# Antibody Fv variants against a BON domain-containing protein

The target was a BON domain-containing protein from a Planctomycetales bacterium: MMTAEPTKPARHSPADIAASILRDSSYQPIRALKCSFRDGVLTIEGRLPNFHMNQLALTAVQDIEGVARIDNKVDVAR

The starting Fv, numbered sequentially along each chain, was: VH: QVQLVQSGAEVKKPGASVKVSCKASGYSFKKHPNHWVRQAPGQRLEWMGWISPFNDKTRYSQKFQDRVTITRDTSTTTAYMELSSLRSEDTAVYYCALDIISLSGGILTIWGQGTMVTVSS VL: DIVMTQSPDSLAVSLGERATINCKSSQSLLYDFIDQNSLAWYQQKPGQPPNLLIYWASTRASGVPDRFSGSGSGTDFTLTISSLQAEDVAVYYCHQNYDDTWTFGGGTKVEIK

Co-folded model of the target and the binder:
Amino acid sequence: MMTAEPTKPARHSPADIAASILRDSSYQPIRALKCSFRDGVLTIEGRLPNFHMNQLALTAVQDIEGVARIDNKVDVAR
Amino acid sequence: QVQLVQSGAEVKKPGASVKVSCKASGYSFKKHPNHWVRQAPGQRLEWMGWISPFNDKTRYSQKFQDRVTITRDTSTTTAYMELSSLRSEDTAVYYCALDIISLSGGILTIWGQGTMVTVSS
Amino acid sequence: DIVMTQSPDSLAVSLGERATINCKSSQSLLYDFIDQNSLAWYQQKPGQPPNLLIYWASTRASGVPDRFSGSGSGTDFTLTISSLQAEDVAVYYCHQNYDDTWTFGGGTKVEIK
Repeated sequence: MMTAEPTKPARHSPADIAASILRDSSYQPIRALKCSFRDGVLTIEGRLPNFHMNQLALTAVQDIEGVARIDNKVDVAR
Repeated sequence: QVQLVQSGAEVKKPGASVKVSCKASGYSFKKHPNHWVRQAPGQRLEWMGWISPFNDKTRYSQKFQDRVTITRDTSTTTAYMELSSLRSEDTAVYYCALDIISLSGGILTIWGQGTMVTVSS
Repeated sequence: DIVMTQSPDSLAVSLGERATINCKSSQSLLYDFIDQNSLAWYQQKPGQPPNLLIYWASTRASGVPDRFSGSGSGTDFTLTISSLQAEDVAVYYCHQNYDDTWTFGGGTKVEIK
């Protein structure tokens, strides 16, 4: 019985890369967004003040390798 | 360093359409929203609409919703604004602008030189 | 739409003196969960496009001289030029980016007295 794999892959998941990108923003609400990644889907959660800023956050993380779809769970609230 | 260069002045008759181009030079075009603002002679600036860099989704001012179309071509780093059913009150300078302050939410930092569109019979 | 009202419509100021321009919005521009006002100031010289001066009510854009300052919160905002210079002759506009209607004020023309 030998189902165990010897090596686990990357230390830099798409969620970690997305979080790093957003944390570089000069704009505090963007830096506070949470990122998670599962089964090719990058999920972005948190609160942003308007639709325009939500679109910009999605733009910042859209080209990360391994991401097939972005699930936008950001609450747009003033 | 980003610059926006717009197409030249145009003279149009009422009922026609105009399509103004805005070519970006520099590296940032693909990632930044493109806005359009006009200014009639002696009047205030008037926001017309924008196009999202994420999915080319557009939002337009209610005043222009039925007549304006904003598009972009990332392969040529060029944005376009088309205004249809022109009237004399559409005589104005038309500006393109970019928001390049990192994820700032709509602060227009880079402006094109403007395109004069004159509508006369 | 959020209405932006500037005062005065025009202003004549001696070189080296202070110029003060006011902007009032029809509703609050404050995102209170982050304590940020979505208000910008632009300068427009004759024959030129607008040029960003101030954003988030009080943050100077890169390259803007420190004689320009913005203040205020909520519905009342002020642009101050602490020592007017000849190159400051222009029209100044406030602009809200609080919601997706992005309205400008009517402008304030600043001239040398």

All structures, and all gains, losses and neutral effects, are computational estimates rather than measurements.

## Around target P49 and Q55

The light-chain substitution of Y to E at position 31 sharply reduced predicted affinity. In CDR-L1, Y31 had packed against target P49 and R78 and hydrogen-bonded to N50. The variant could not be placed reliably, suggesting that a carboxylate was a poor replacement for the broad ring, even beside an arginine.

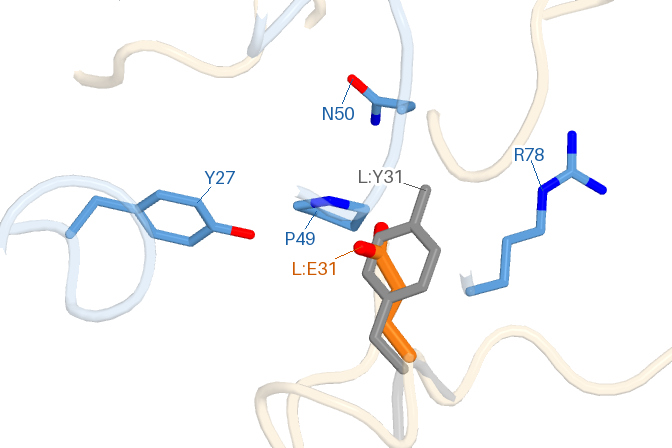
Light-chain Y to E at position 31 is overlaid on the earlier pose near target Y27, P49, N50 and R78, with the old side chain gray, the new one orange and target residues blue. Each close-up shows one of several predicted models, with close polar atoms joined by dashes; the text goes by what most predictions agree on, which may be fewer bonds.

With heavy-chain S to R at position 52, light-chain Y to F at position 31 and light-chain I to P at position 34 applied, modelled binding was greatly reduced. No dependable complex emerged. The mutations removed the hydroxyls of two residues that had bonded to target Q55 and N50, and put proline where I34 had met target Y27 and P29. Their effects could not be separated.

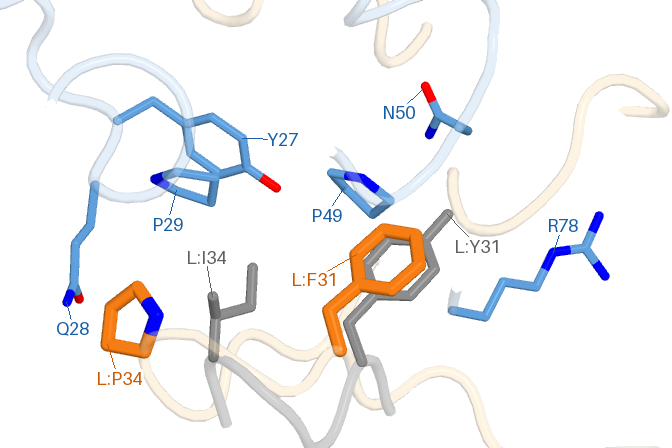
Light-chain Y to F at position 31 and I to P at position 34 are overlaid on the earlier pose near target Y27, Q28, P29, P49, N50 and R78.

For light-chain F to Y at position 33, predicted binding was about level with the parent sequence, the best design so far. The ring kept target R47 but exchanged L48, P49 and R78 for P29, so its exact placement seemed unimportant. F33 stayed.

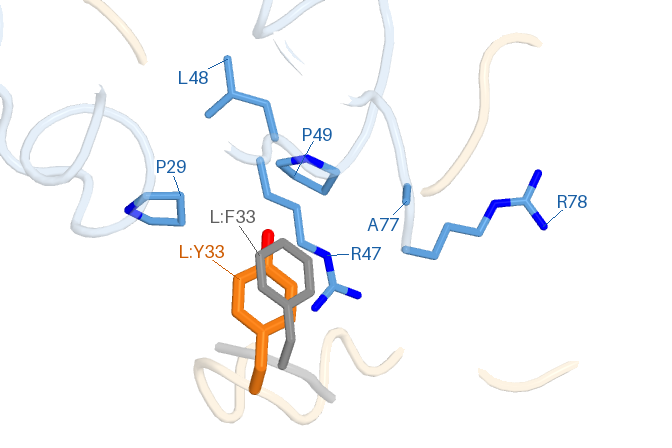
Light-chain F to Y at position 33 is shown with target P29, R47, L48, P49, A77 and R78.

## The CDR3 loops and their neighbours

The heavy-chain substitution of I to P at position 101 enhanced predicted affinity and was carried forward. I101 had only grazed target S26, and proline made no lasting contact. Contacts did not explain the gain, though proline may have restrained CDR-H3 in a useful shape.

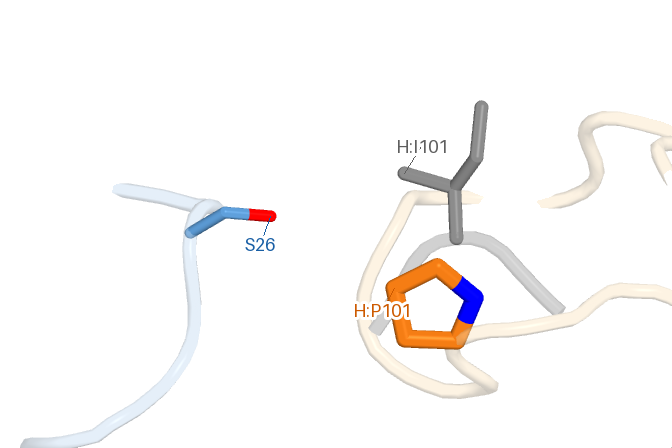
Heavy-chain I to P at position 101 is shown with target S26.

With heavy-chain S to A at position 52 applied, binding was presumably reduced, according to the model. Alanine still touched target Q55 but could not reproduce serine's hydrogen bond, the likely cost. Heavy-chain K31 also lost target T59, and light-chain Q36 lost its bond to target Y27.

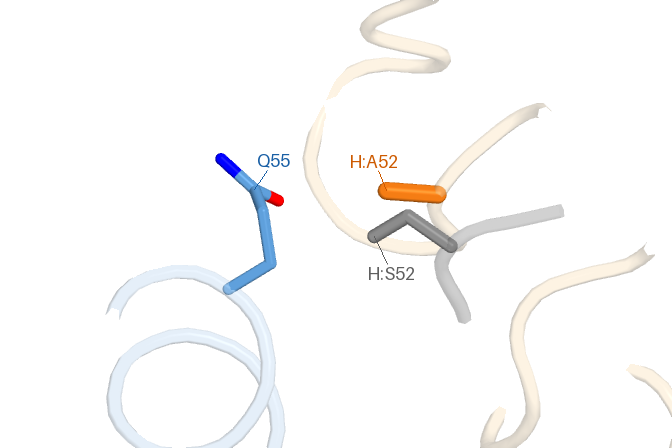
Heavy-chain S to A at position 52 is shown with target Q55.

For light-chain Y to L at position 98, the computed call was an improvement, and leucine joined the parent sequence. It preserved packing on target R78 and added a backbone hydrogen bond to N50, while light-chain Q27 gained a bond to R78. The smaller side chain may have let CDR-L3 settle closer, outweighing the hydrogen bonds lost by light-chain Y31 and Q36.

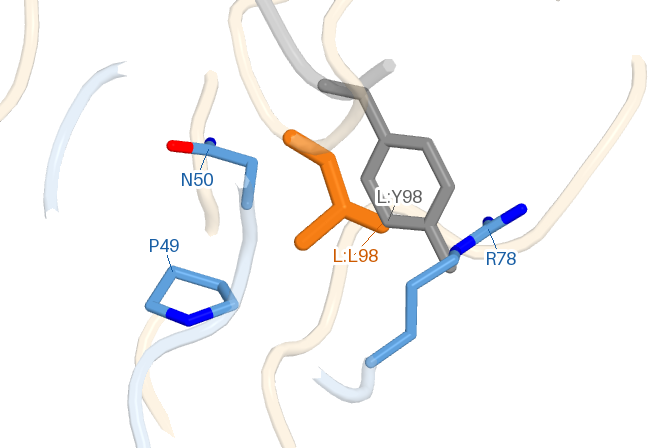
Light-chain Y to L at position 98 is shown with target P49, N50 and R78.

The light-chain substitution of Q to E at position 36 reduced predicted affinity. Q36 had been brushing target Y27, whereas glutamate lay against Q28, and light-chain W56 lost target S26. The added charge may have unsettled this edge of the interface.

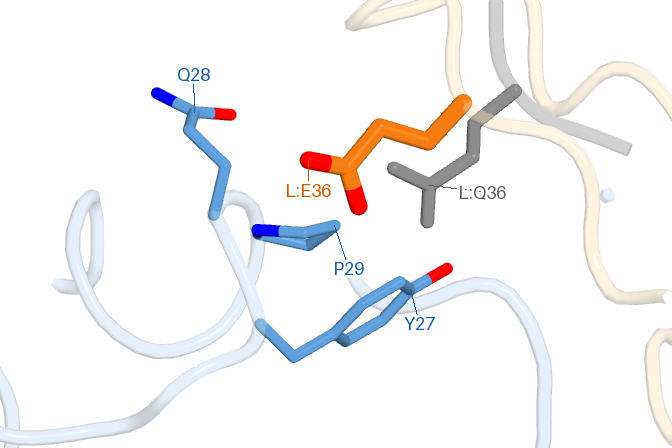
Light-chain Q to E at position 36 is shown with target Y27, Q28 and P29.

## CDR-H2 and the light-chain contacts

With heavy-chain F to L at position 54 applied, binding was expected to weaken. F54 had covered target Q55, L58, T59, Q62 and I70, with a backbone hydrogen bond to T59. Leucine lost that bond and the Q55 and I70 contacts, suggesting that this largely helical surface needed a broader side chain.

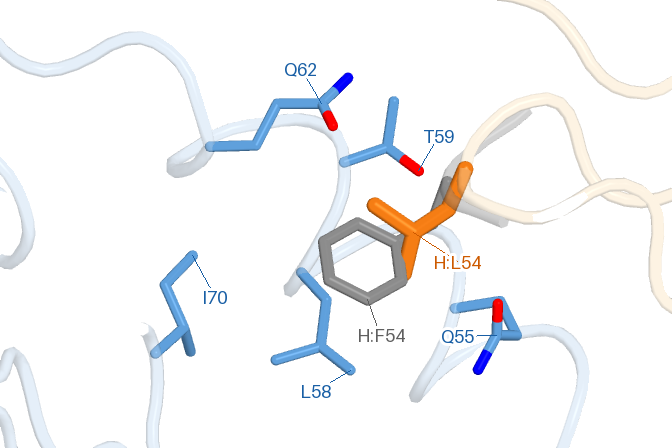
Heavy-chain F to L at position 54 is shown with target Q55, L58, T59, Q62 and I70.

The next variant combined heavy-chain P to Q at position 53, light-chain Y to I at position 31 and light-chain D to T at position 99, and its predicted binding was far weaker. Glutamine gave up proline's packing on target L56 and T59. Isoleucine reached target Y27 and P49 but lost tyrosine's contacts with P29, L48 and R78. Position 99 remained peripheral. Either packing loss could have mattered, but neither was isolated.

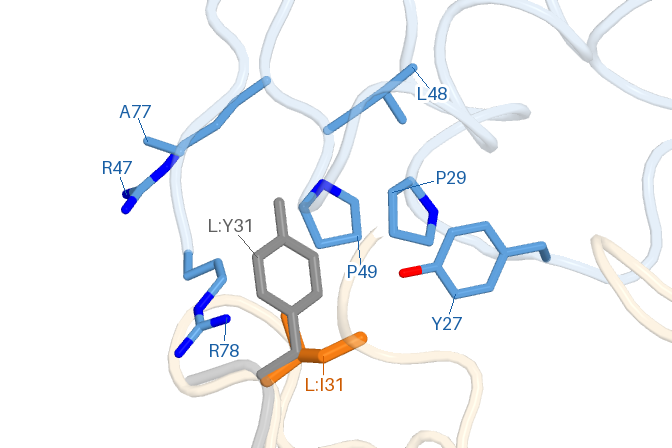
Light-chain Y to I at position 31 is shown with target Y27, P29, R47, L48, P49, A77 and R78.

The light-chain substitution of N to Y at position 97 lowered predicted affinity. The backbone hydrogen bond to target N50 survived, and the ring found no target partner. Light-chain I34 gained target Q28 while light-chain W56 lost S26, so the extra bulk may have shifted neighbouring loops.

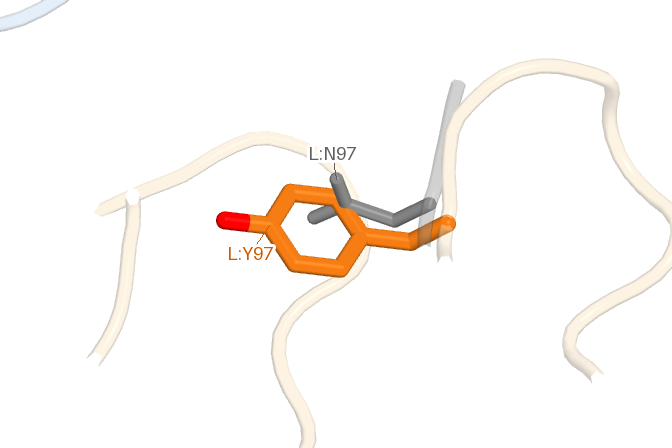
Light-chain N to Y at position 97 is shown, with no target residue close enough to draw.

With heavy-chain R to V at position 59 applied, modelled binding was maintained. Both residues packed against target F51, implying that nonpolar contact sufficed and the charge was dispensable. The parent sequence kept R59.

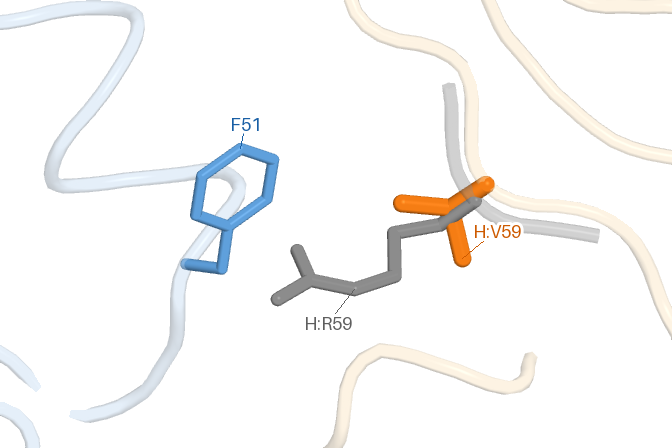
Heavy-chain R to V at position 59 is shown with target F51.

For heavy-chain F to Y at position 54, heavy-chain N to D at position 55 and light-chain I to Y at position 34, predicted binding improved, and all were carried forward. Y54 held target Q55, L58 and Q62 but lost T59 and I70. D55 turned a glancing contact into a hydrogen bond with target Q55. Y34 extended isoleucine's packing on target P29 to Q28 and A32, and light-chain Y31 gained a bond to the target A77 backbone. These additions plausibly outweighed the losses, though no single mutation could be credited.

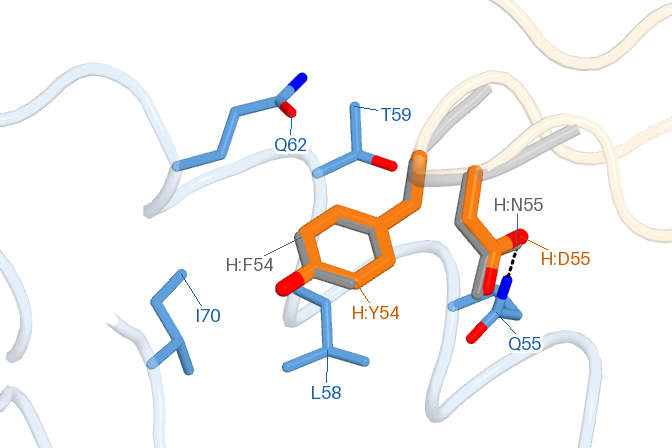
Heavy-chain F to Y at position 54 and N to D at position 55 are shown with target Q55, L58, T59, Q62 and I70.

## CDR-H3 and the surrounding loops

The heavy-chain substitution of L to M at position 103 was about neutral for predicted affinity and was not kept. Leucine had packed against target I21, S25 and A60, with a backbone hydrogen bond to S25, whereas methionine only skimmed S26. The contacts did not explain why this cost so little.

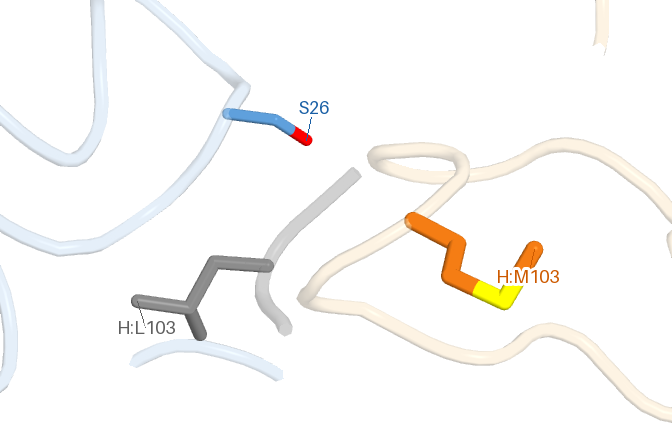
Heavy-chain L to M at position 103 is shown near target S26, with the old binder overlaid on the new pose.

With heavy-chain Y to V at position 54, light-chain S to N at position 28 and light-chain N to V at position 97 applied, modelled binding fell steeply. The variant had no trustworthy pose. Y54 had covered target Q55, L58 and Q62, N97 had bonded to target N50 through its backbone, and S28 had lacked a stable contact. The result echoed the earlier setbacks at positions 54 and 97 without identifying a cause.

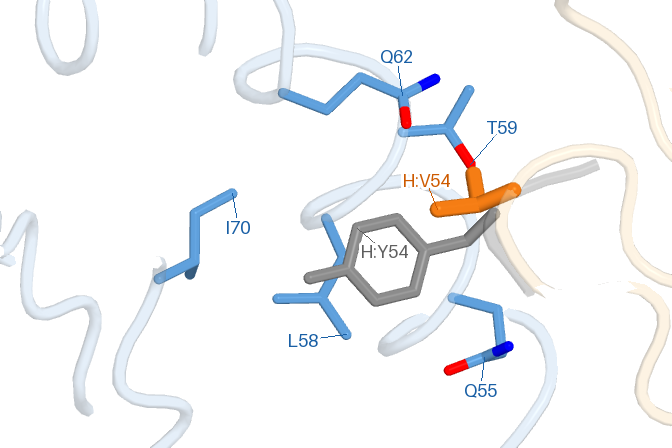
Heavy-chain Y to V at position 54 is overlaid on the earlier pose near target Q55, L58, T59, Q62 and I70.

For heavy-chain I to G at position 100, computed binding improved, and glycine entered the parent sequence. Neither residue held a target contact. However, heavy-chain D99 gained a hydrogen bond to target H52 and heavy-chain P33 packed against it, while light-chain D100 lost contacts with target N50, F51 and H52. Removing the side chain may have let CDR-H3 fit better around the histidine.

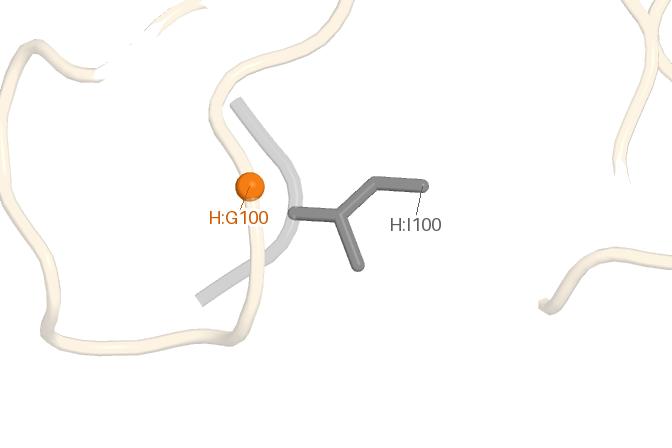
Heavy-chain I to G at position 100 is shown, with no target residue close enough to draw.

The light-chain substitution of Q to E at position 36, made on this newer parent sequence, again reduced predicted affinity. Glutamate kept the packing on target Y27 and Q28 but lost glutamine's hydrogen bonds to the S26 and Q28 backbone, plausibly because a carboxylate cannot donate them. The salt bridge from light-chain D32 to target R47 and the bond from light-chain D35 to target Q28 also disappeared.

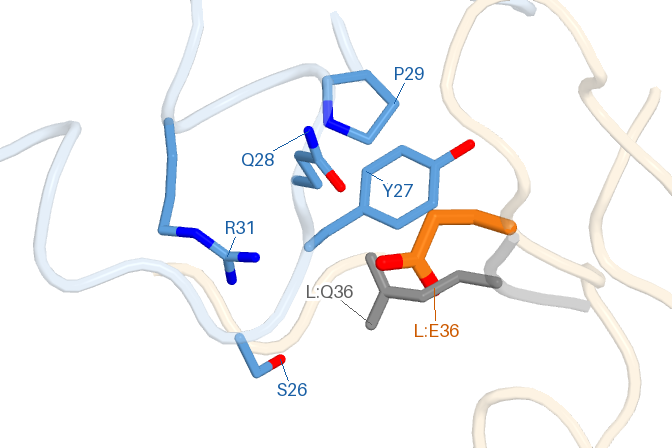
Light-chain Q to E at position 36 is shown with target S26, Y27, Q28, P29 and R31.

## The interface as a whole

The best design had a confidently modelled interface and far better predicted binding than the start. Its heavy chain carried F to Y at position 54, N to D at position 55, I to G at position 100 and I to P at position 101. Its light chain carried I to Y at position 34 and Y to L at position 98.

Its sequence was: VH: QVQLVQSGAEVKKPGASVKVSCKASGYSFKKHPNHWVRQAPGQRLEWMGWISPYDDKTRYSQKFQDRVTITRDTSTTTAYMELSSLRSEDTAVYYCALDGPSLSGGILTIWGQGTMVTVSS VL: DIVMTQSPDSLAVSLGERATINCKSSQSLLYDFYDQNSLAWYQQKPGQPPNLLIYWASTRASGVPDRFSGSGSGTDFTLTISSLQAEDVAVYYCHQNLDDTWTFGGGTKVEIK

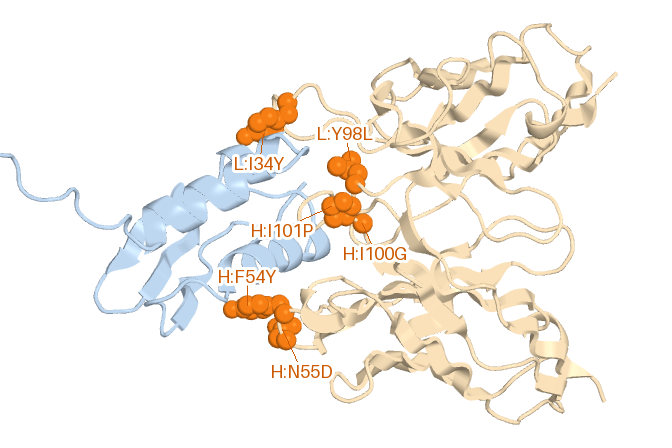
The final complex is shown with the target pale blue, the binder pale orange and side chains that differ from the start as orange spheres.

Along the target surface from Q55 to Q62, the predictions favored an aromatic ring at heavy-chain position 54 and a small hydrogen-bonding residue at position 52. Near target P49 and R78, they favored tyrosine at light-chain position 31 and leucine at position 98. Beside target S26 to Q28, they preferred a neutral amide at light-chain position 36. Heavy-chain D55 and light-chain Y34 were supported only as part of a combination.

In CDR-H3, glycine at position 100 and proline at position 101 helped without holding target contacts, probably through loop shape. Light-chain position 33 and heavy-chain positions 59 and 103 each tolerated the replacement tried. The predictions argued against glutamate at light-chain positions 31 and 36, a bulky ring at light-chain position 97, and loss of the heavy-chain hydroxyl at position 52 or ring at position 54.